Engineer: The target is ADP-ribose pyrophosphatase from Actinomycetes, and the binder is a nanobody.

Target sequence: MTYVDPALWYEQLATFYGAASGLITDPAGRILMVKPNYRDGWSLPGGVLEHDERPEVGCAREVLEEVGLAVRPGRLLVLDWVPAGDGRPRPFASFLFDCGTVAAGTPIRLQIEELDEYRFVEPAEADGLFPAWATGRLAAALAARRDGGTVYLPMFRS

Starting nanobody: QVQLQESGGGLVQPGGSLRLSCAASGFIFSISWMYWVRQAPEKGLEWVSTINGDGDSTYYADSVKGRFTVSRDNAKNTLYLQMNSLKPEDAAQYYCAKFKYFEFGPPIMYRGQGTQVTVSS

In silico complex, binder last:
């Protein structure tokens, strides 16, 4: 008889890291983007999940911390599978939520110790601001918001 | 600017107790996950405990479970570590910390100067 304690074989299961970010637009459809001070390229407000944290909860926490907005994340627009590499020992599952539209003139309180700048960026220009490993994520998110679905990447990356 | 200041360290005998405090400012404390880490002489940093923003989820290293309790008072922007049944192995410089992790690139660690805990008979 071979019984194995569940705790022992859970340690052997494949694992990955989680991250969450939010698509936030203004009434003109421009996308809220932030510029991290620690690397090239821009990103959507967001970050890596904490222990046992649900992705939508982490999204709201990071958005509030980074840009001072209390959002209620809605539908999952993109799940992006980012393979291990470049110093990361495990893959990331990156969750991108619809965080809606903020009113014109809404104050942005930037977390200046991590971020150099924020900008509401025209969709046509926004994708080119991302680092190479995130290419296509925003386009997928905009398509998902428009069409009512969720996009799994990299399978549907153009 | 993130500022963290630890206090409450000192000399205790084995089996004794200490309560560490960490005053926090420059960020939204009440939503931030907070950490206790420690560094013994000639050793690397060791994770001790984590607490979520509301204080209703707590996590501990195996070496301290059942002896240490992390807590927070969000009205006072203060993080605490109650240390009971102290052992010589617990002697270290203790830091409260806040981390920011990224999909790409090294994490940012914010910490204070630390507070020394010494355990000797």
């Amino acid at each position: 008889m071979t019984y194995v304690d569940p705790a022992l074989w859970y340690e052997q299961l494949a694992t990955f890291y989680g991250a969450a970010s939010g698509l936030i637009t203004d009434p003109a459809g421009r996308i809220l983007m932030v510029k991290p001070n620690y690397r090239d390229g821009w990103s959507l407000p967001g970050g890596v999940l904490e222990h046992d944290e649900r992705p939508e909860v982490g999204c709201a926490r990071e958005v509030l911390e980074e840009v001072g907005l209390a959002v209620r994340p809605g539908r999952l627009l993109v799940l992006d599978w980012v393979p291990a590499g470049d110093g990361r020992p495990r893959p990331f599952a990156s969750f991108l939520f619809d965080c809606g539209t903020v009113a014109a003139g809404t104050p942005i309180r930037l977390q200046i110790e991590e971020l150099d700048e924020y900008r509401f960026v025209e969709p046509a220009e926004a994708d080119g601001l991302f680092p190479a490993w995130a290419t296509g994520r925003l386009a997928a998110a905009l398509a998902a918001r428009r069409d009512g679905g969720t996009v799994y990447l990299p399978m549907f990356r153009s | 600017q993130v500022q963290l200041q630890e206090s409450g360290g000192g000399l205790v005998q084995p089996g004794g107790s200490l309560r560490l405090s960490c005053a926090a400012s420059g960020f939204i404390f009440s939503i931030s996950w907070m950490y206790w880490v420690r560094q013994a002489p000639e050793k690397g940093l060791e994770w001790v405990s984590t607490i979520n923003g509301d204080g209703d989820s707590t996590y501990y290293a195996d070496s301290v479970k059942g002896r240490f309790t992390v807590s927070r008072d969000n009205a006072k922007n203060t993080l605490y570590l109650q240390m009971n049944s102290l052992k010589p192995e617990d002697a270290a410089q203790y830091y409260c910390a806040k981390f920011k992790y990224f999909e790409f690139g090294p994490p940012i660690m914010y910490r204070g100067q630390g507070t020394q805990v010494t355990v000797s008979s």

What is the site like?

Analyst: It is acidic, with the target's Glu62, Glu65 and Glu66 on a helix and Glu50, Asp52, Glu113 and Glu114 in loops. Its Tyr38, Val48, Leu64 and Phe92 offer nonpolar surface. Numbering is sequential along each chain, without an antibody scheme. All structures and binding outcomes here are computed, not measured.

Engineer: Take the starting nanobody as the reference, meaning the best design so far. Does W33H/E103W favour binding or disfavour it?

Analyst: It is predicted to disfavour it. In the reference, CDR1's Trp33 rests against the target's Glu50 and His51. CDR3's Glu103 touches the target's Ala19, Phe92 and Trp133, hydrogen-bonds to Ser94 and pairs with Arg137. The mutant has no reliable placement, and neither substitution can be blamed alone.

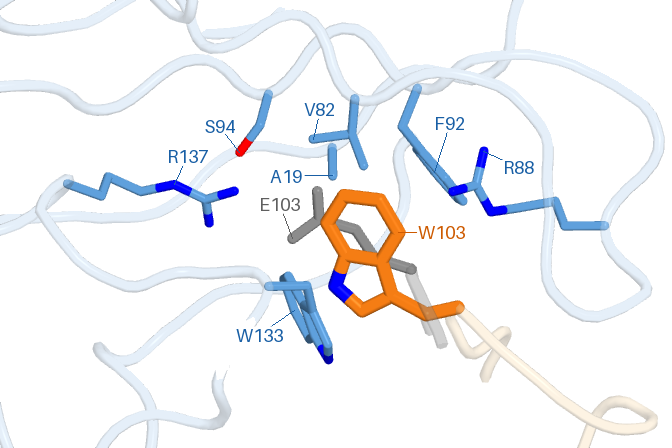
E103W, with the old side chain gray, the new one orange and target residues, including Phe92, Ser94 and Arg137, blue. Each close-up shows one of several predicted models, with close polar atoms joined by dashes; only those that persist from model to model count as bonds in the text.

Engineer: Does F102L make the nanobody stick better?

Analyst: Yes, predicted binding improves greatly, making this the reference. CDR3's Leu102 meets the target's Tyr38, as phenylalanine did. The smaller side chain may fit more comfortably, but the contacts don't explain the gain: the binder's Glu103 actually loses its bonds to the target's Ser94 and Arg137.

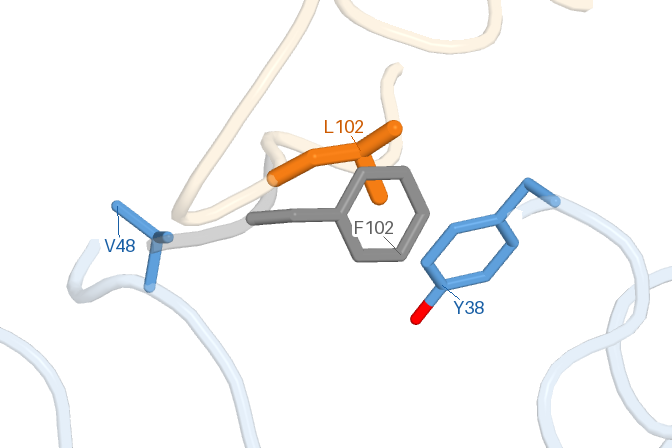
F102L beside the target's Tyr38 and Val48.

Engineer: True or false: L102K weakens binding.

Analyst: True, the modelled binding is far weaker. Leucine lay against the target's Tyr38, whereas lysine yields no trustworthy complex. A charge probably suits this spot poorly, despite the acidic surroundings.

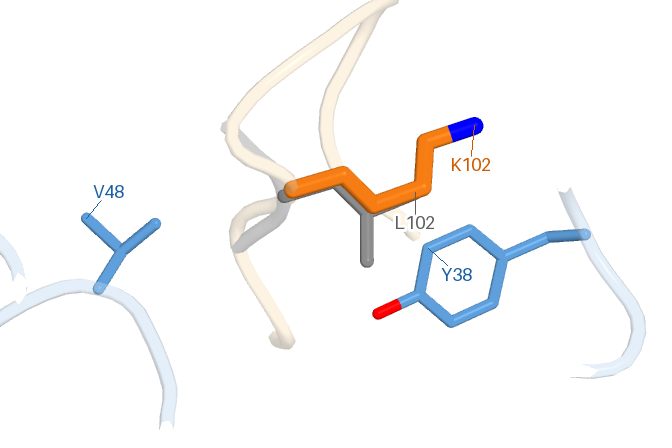
L102K with the target's Tyr38 and Val48.

Engineer: What verdict would you give Y59T?

Analyst: Neutral; predicted binding is flat, so the reference stands. CDR2's Tyr59 touches the target's His51 and hydrogen-bonds to Asp52. Threonine makes no lasting contact, which suggests those interactions add little.

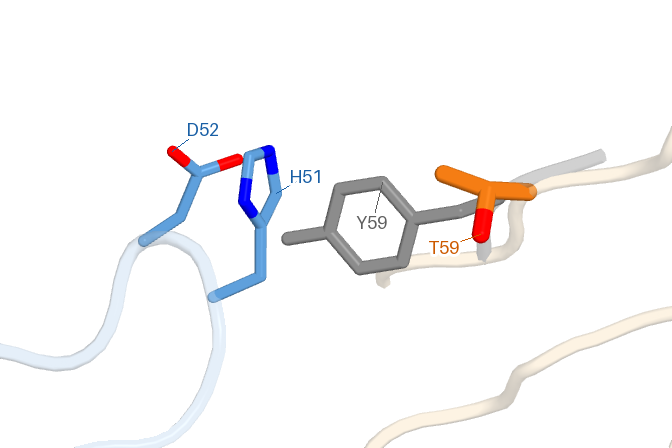
Y59T near the target's His51 and Asp52.

Engineer: Does Y59Q/Y101F help binding or hinder it?

Analyst: It helps in the prediction, and both substitutions enter the reference. The binder's Gln59 still touches the target's His51 but loses Asp52. CDR3's Phe101 lies against the target's Val48 and Glu50, just as tyrosine did. This mutant alone cannot apportion the credit.

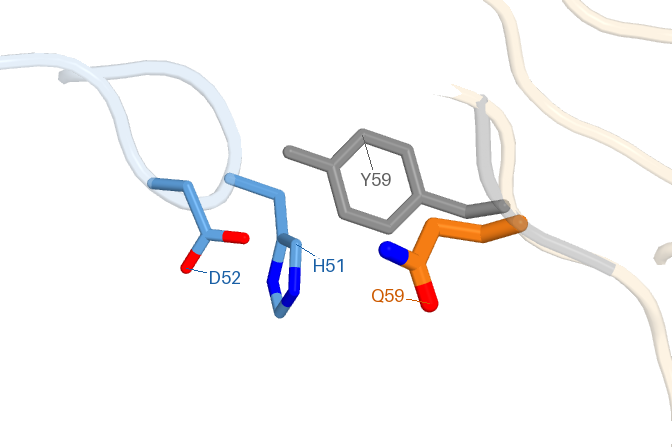
Y59Q with the target's His51 and Asp52.

Engineer: Does the reversal Q59Y tighten binding?

Analyst: No, computed binding stays roughly where it was, and Gln59 remains. Tyrosine restores the hydrogen bond to the target's Asp52 without benefit. That points to Y101F as the source of the previous gain, perhaps because a ring without a hydroxyl is easier to bury beside the target's Val48.

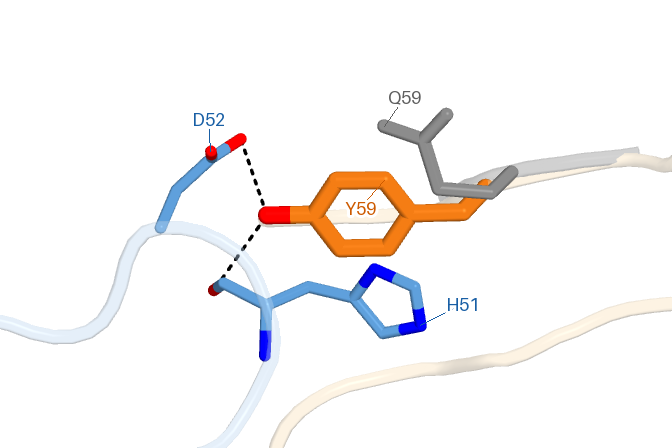
Q59Y beside the target's His51 and Asp52.

Engineer: True or false: W33Y makes a weaker binder.

Analyst: False, it is predicted to be stronger and becomes the reference. CDR1's Tyr33 keeps tryptophan's contacts with the target's Glu50 and Glu53 and adds a hydrogen bond to the backbone of His51. The ring plausibly preserves the packing while its hydroxyl anchors that loop.

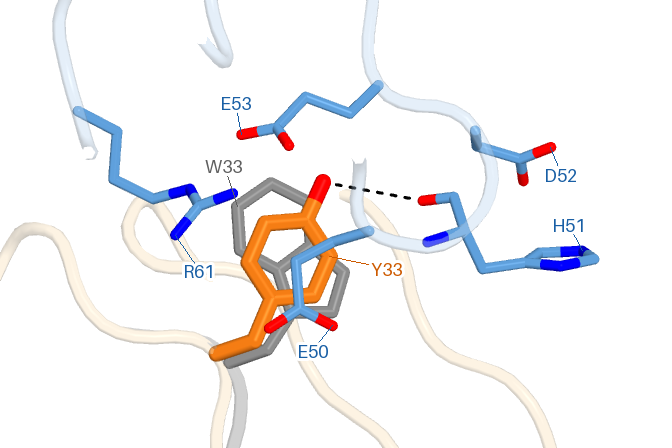
W33Y among the target's Glu50, His51 and Glu53.

Engineer: What is your verdict on K98D?

Analyst: Very unfavourable; expected binding drops sharply. CDR3's Lys98 only grazes the target's Glu65, and aspartate has no consistent partner. So small a contact hardly explains the loss. More likely, swapping positive charge for negative brings repulsion from the acidic site.

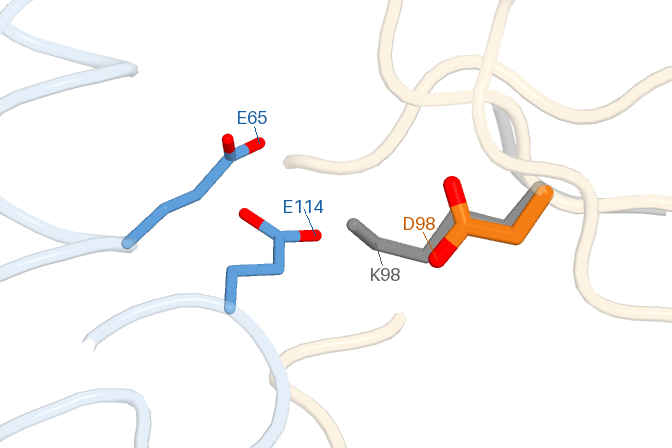
K98D with the target's Glu65 and Glu114.

Engineer: With Tyr33 now in the binder, does Q59Y favour binding or disfavour it?

Analyst: Neither, the prediction suggests, so glutamine stays. Gln59 now hydrogen-bonds to the target's His51, while tyrosine touches His51 and bonds to Asp52 instead. It looks like an even trade.

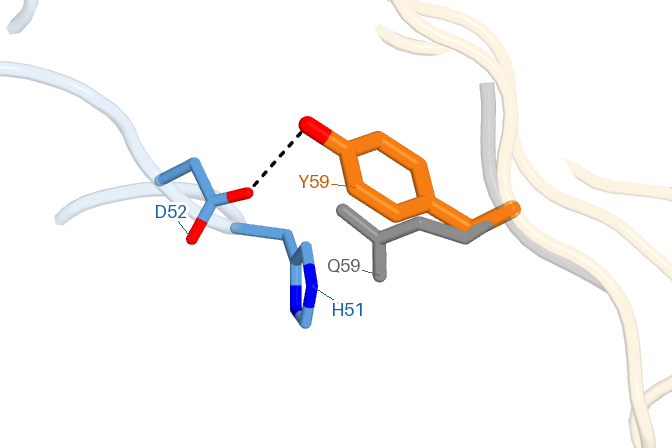
Q59Y near the target's His51 and Asp52.

Engineer: Does I28T/Y110N give a better grip?

Analyst: No, it makes predicted binding worse. CDR1's Ile28 leans on the target's Leu64, a contact threonine loses. CDR3's Tyr110 covers the target's Glu113 and Glu114 and hydrogen-bonds to the latter, whereas asparagine merely brushes Glu113. Either loss could be responsible, and a new salt bridge from the binder's Lys100 to the target's Glu114 doesn't compensate.

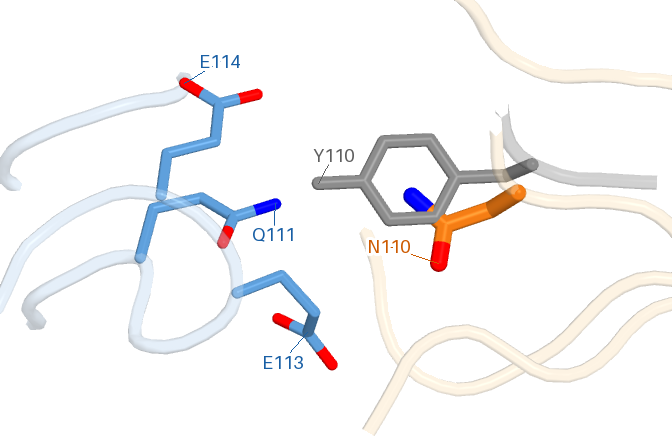
Y110N beside the target's Gln111, Glu113 and Glu114.

Engineer: True or false: L102W loosens binding.

Analyst: True, it is modelled as weaker. Tryptophan retains the target's Tyr38 and reaches Arg39, while the binder's Phe101 gains a backbone hydrogen bond to the target's Val48. More contacts need not mean a better fit. Leucine outdoes both aromatic residues here, suggesting a preference for modest bulk.

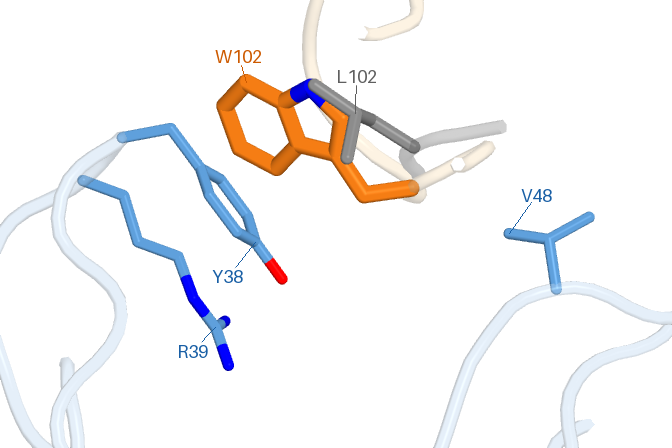
L102W with the target's Tyr38, Arg39 and Val48.

Engineer: How would you judge Q59A/E103L?

Analyst: Neutral; computed binding hardly moves, and neither substitution is kept. The binder's Ala59 loses the hydrogen bond to the target's His51 and scarcely reaches it. In CDR3, Glu103 touches only the target's Phe92, while leucine adds Tyr17, Val48 and Arg88. Since binder position 59 has been tolerant, the extra packing probably buys little, though opposing effects could cancel.

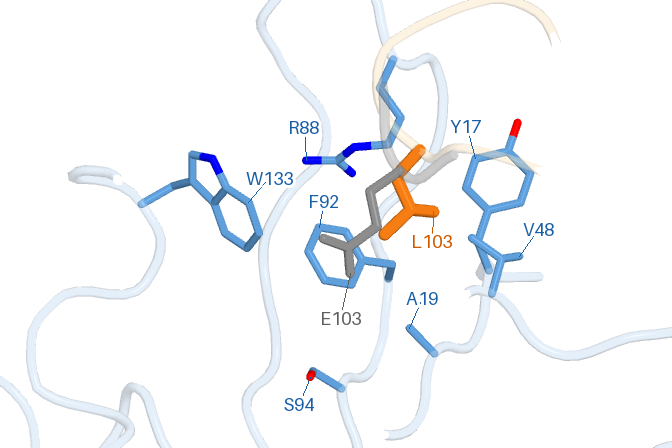
E103L among the target's Tyr17, Val48, Arg88 and Phe92.

Engineer: Does K100Y work for binding or against it?

Analyst: Heavily against it, by prediction. CDR3's Lys100 forms salt bridges with the target's Glu62 and Glu66 and hydrogen-bonds to the backbone of Gly46. Tyrosine trades these for a bond to the target's Gln111, and the binder's Tyr110 loses its bond to Glu114. A neutral ring presumably cannot satisfy that cluster of acids.

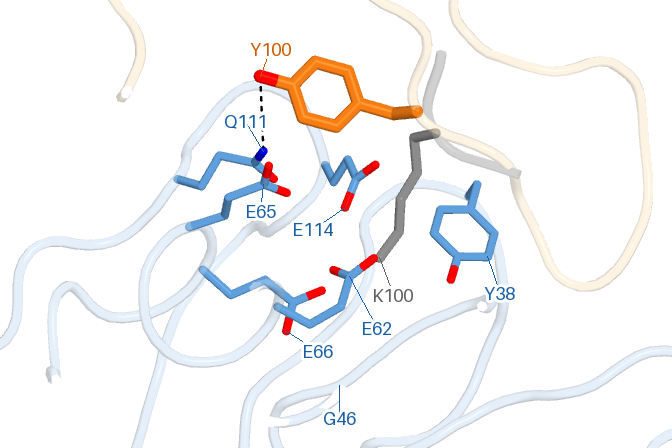
K100Y with the target's Gly46, Glu62, Glu66, Gln111 and Glu114.

Engineer: Does S32L/F101Y make the nanobody hold on better?

Analyst: No, predicted binding is much worse. CDR1's Ser32 just skims the target's Glu65, and CDR3's Phe101 meets Val48 and Glu50, but the mutant has no dependable binding position. Earlier designs formed modelled complexes with Tyr101, so crowding by Leu32 is a suspect, though it is not tested alone.

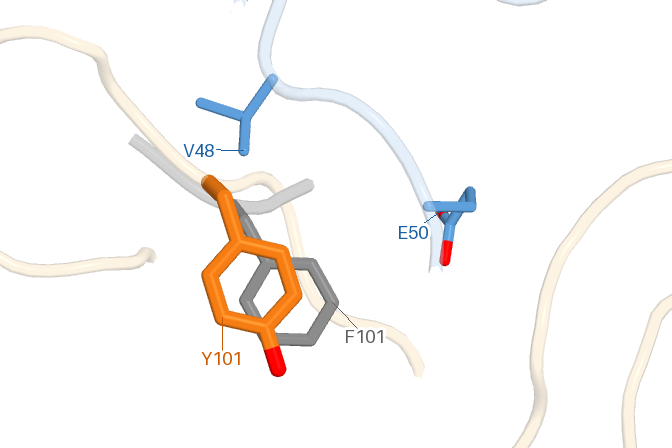
F101Y beside the target's Val48 and Glu50.

Engineer: True or false: K100R weakens binding.

Analyst: True in the prediction, though less severely than tyrosine. Arginine keeps the salt bridges to the target's Glu62 and Glu66 and adds one to Glu114, but loses the Gly46 backbone bond. The binder's Tyr110 also leaves the target's Glu113. Lysine's compact tip seems to matter alongside its charge.

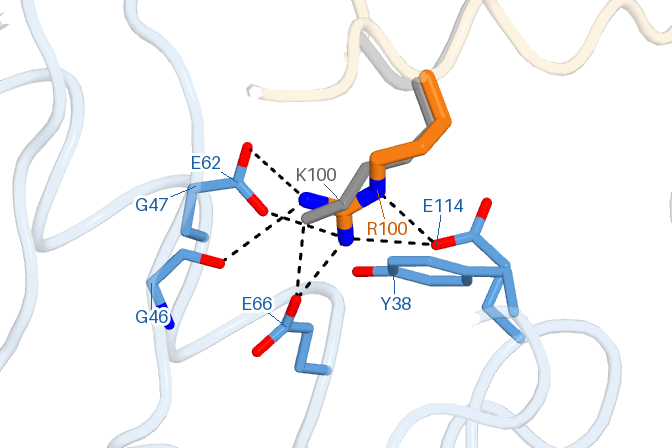
K100R among the target's Gly46, Glu62, Glu66 and Glu114.

Engineer: What verdict does I108V get?

Analyst: Unfavourable; modelled binding goes down. CDR3's Ile108 sits against the target's Tyr38. Valine, one carbon smaller, apparently cannot reach far enough to hold that contact.

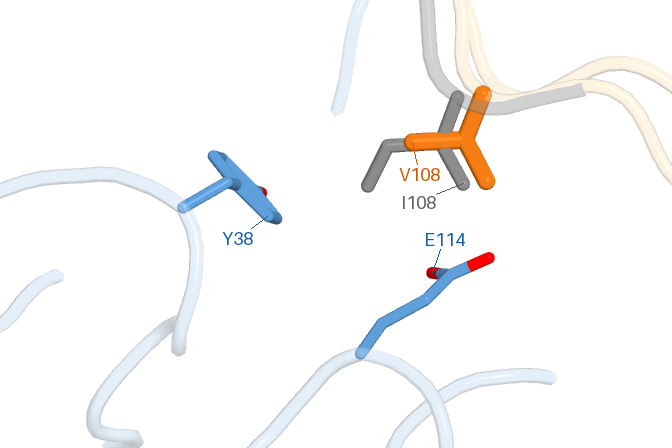
I108V with the target's Tyr38 and Glu114.

Engineer: Which design comes out best overall?

Analyst: The one carrying W33Y/Y59Q/Y101F/F102L. It is predicted to bind far better than the start, with a confidently modelled interface.

Final sequence: QVQLQESGGGLVQPGGSLRLSCAASGFIFSISYMYWVRQAPEKGLEWVSTINGDGDSTQYADSVKGRFTVSRDNAKNTLYLQMNSLKPEDAAQYYCAKFKFLEFGPPIMYRGQGTQVTVSS

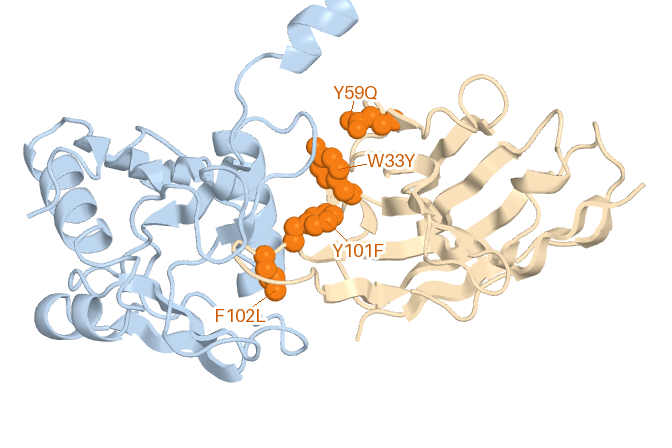
The final complex, with the target pale blue, the binder pale orange and side chains that differ from the start as orange spheres.

Engineer: So what does this target want from a binder?

Analyst: The predictions favour positive charge at particular CDR3 positions: Lys100 against the target's Glu62, Glu66 and Gly46, and Lys98 near its Glu65. They favour nonpolar side chains nearby, with the binder's Leu102 and Ile108 on the target's Tyr38, and Phe101 on its Val48. In CDR1 they prefer Tyr33, which both packs and bonds to the target's backbone. The binder's Ile28 and Tyr110 look worth keeping, though they are only tested together, while position 59 accepts varied side chains.

They disfavour an acid at binder position 98, tyrosine or even arginine at 100, lysine or aromatic bulk at 102, and a shorter side chain at 108.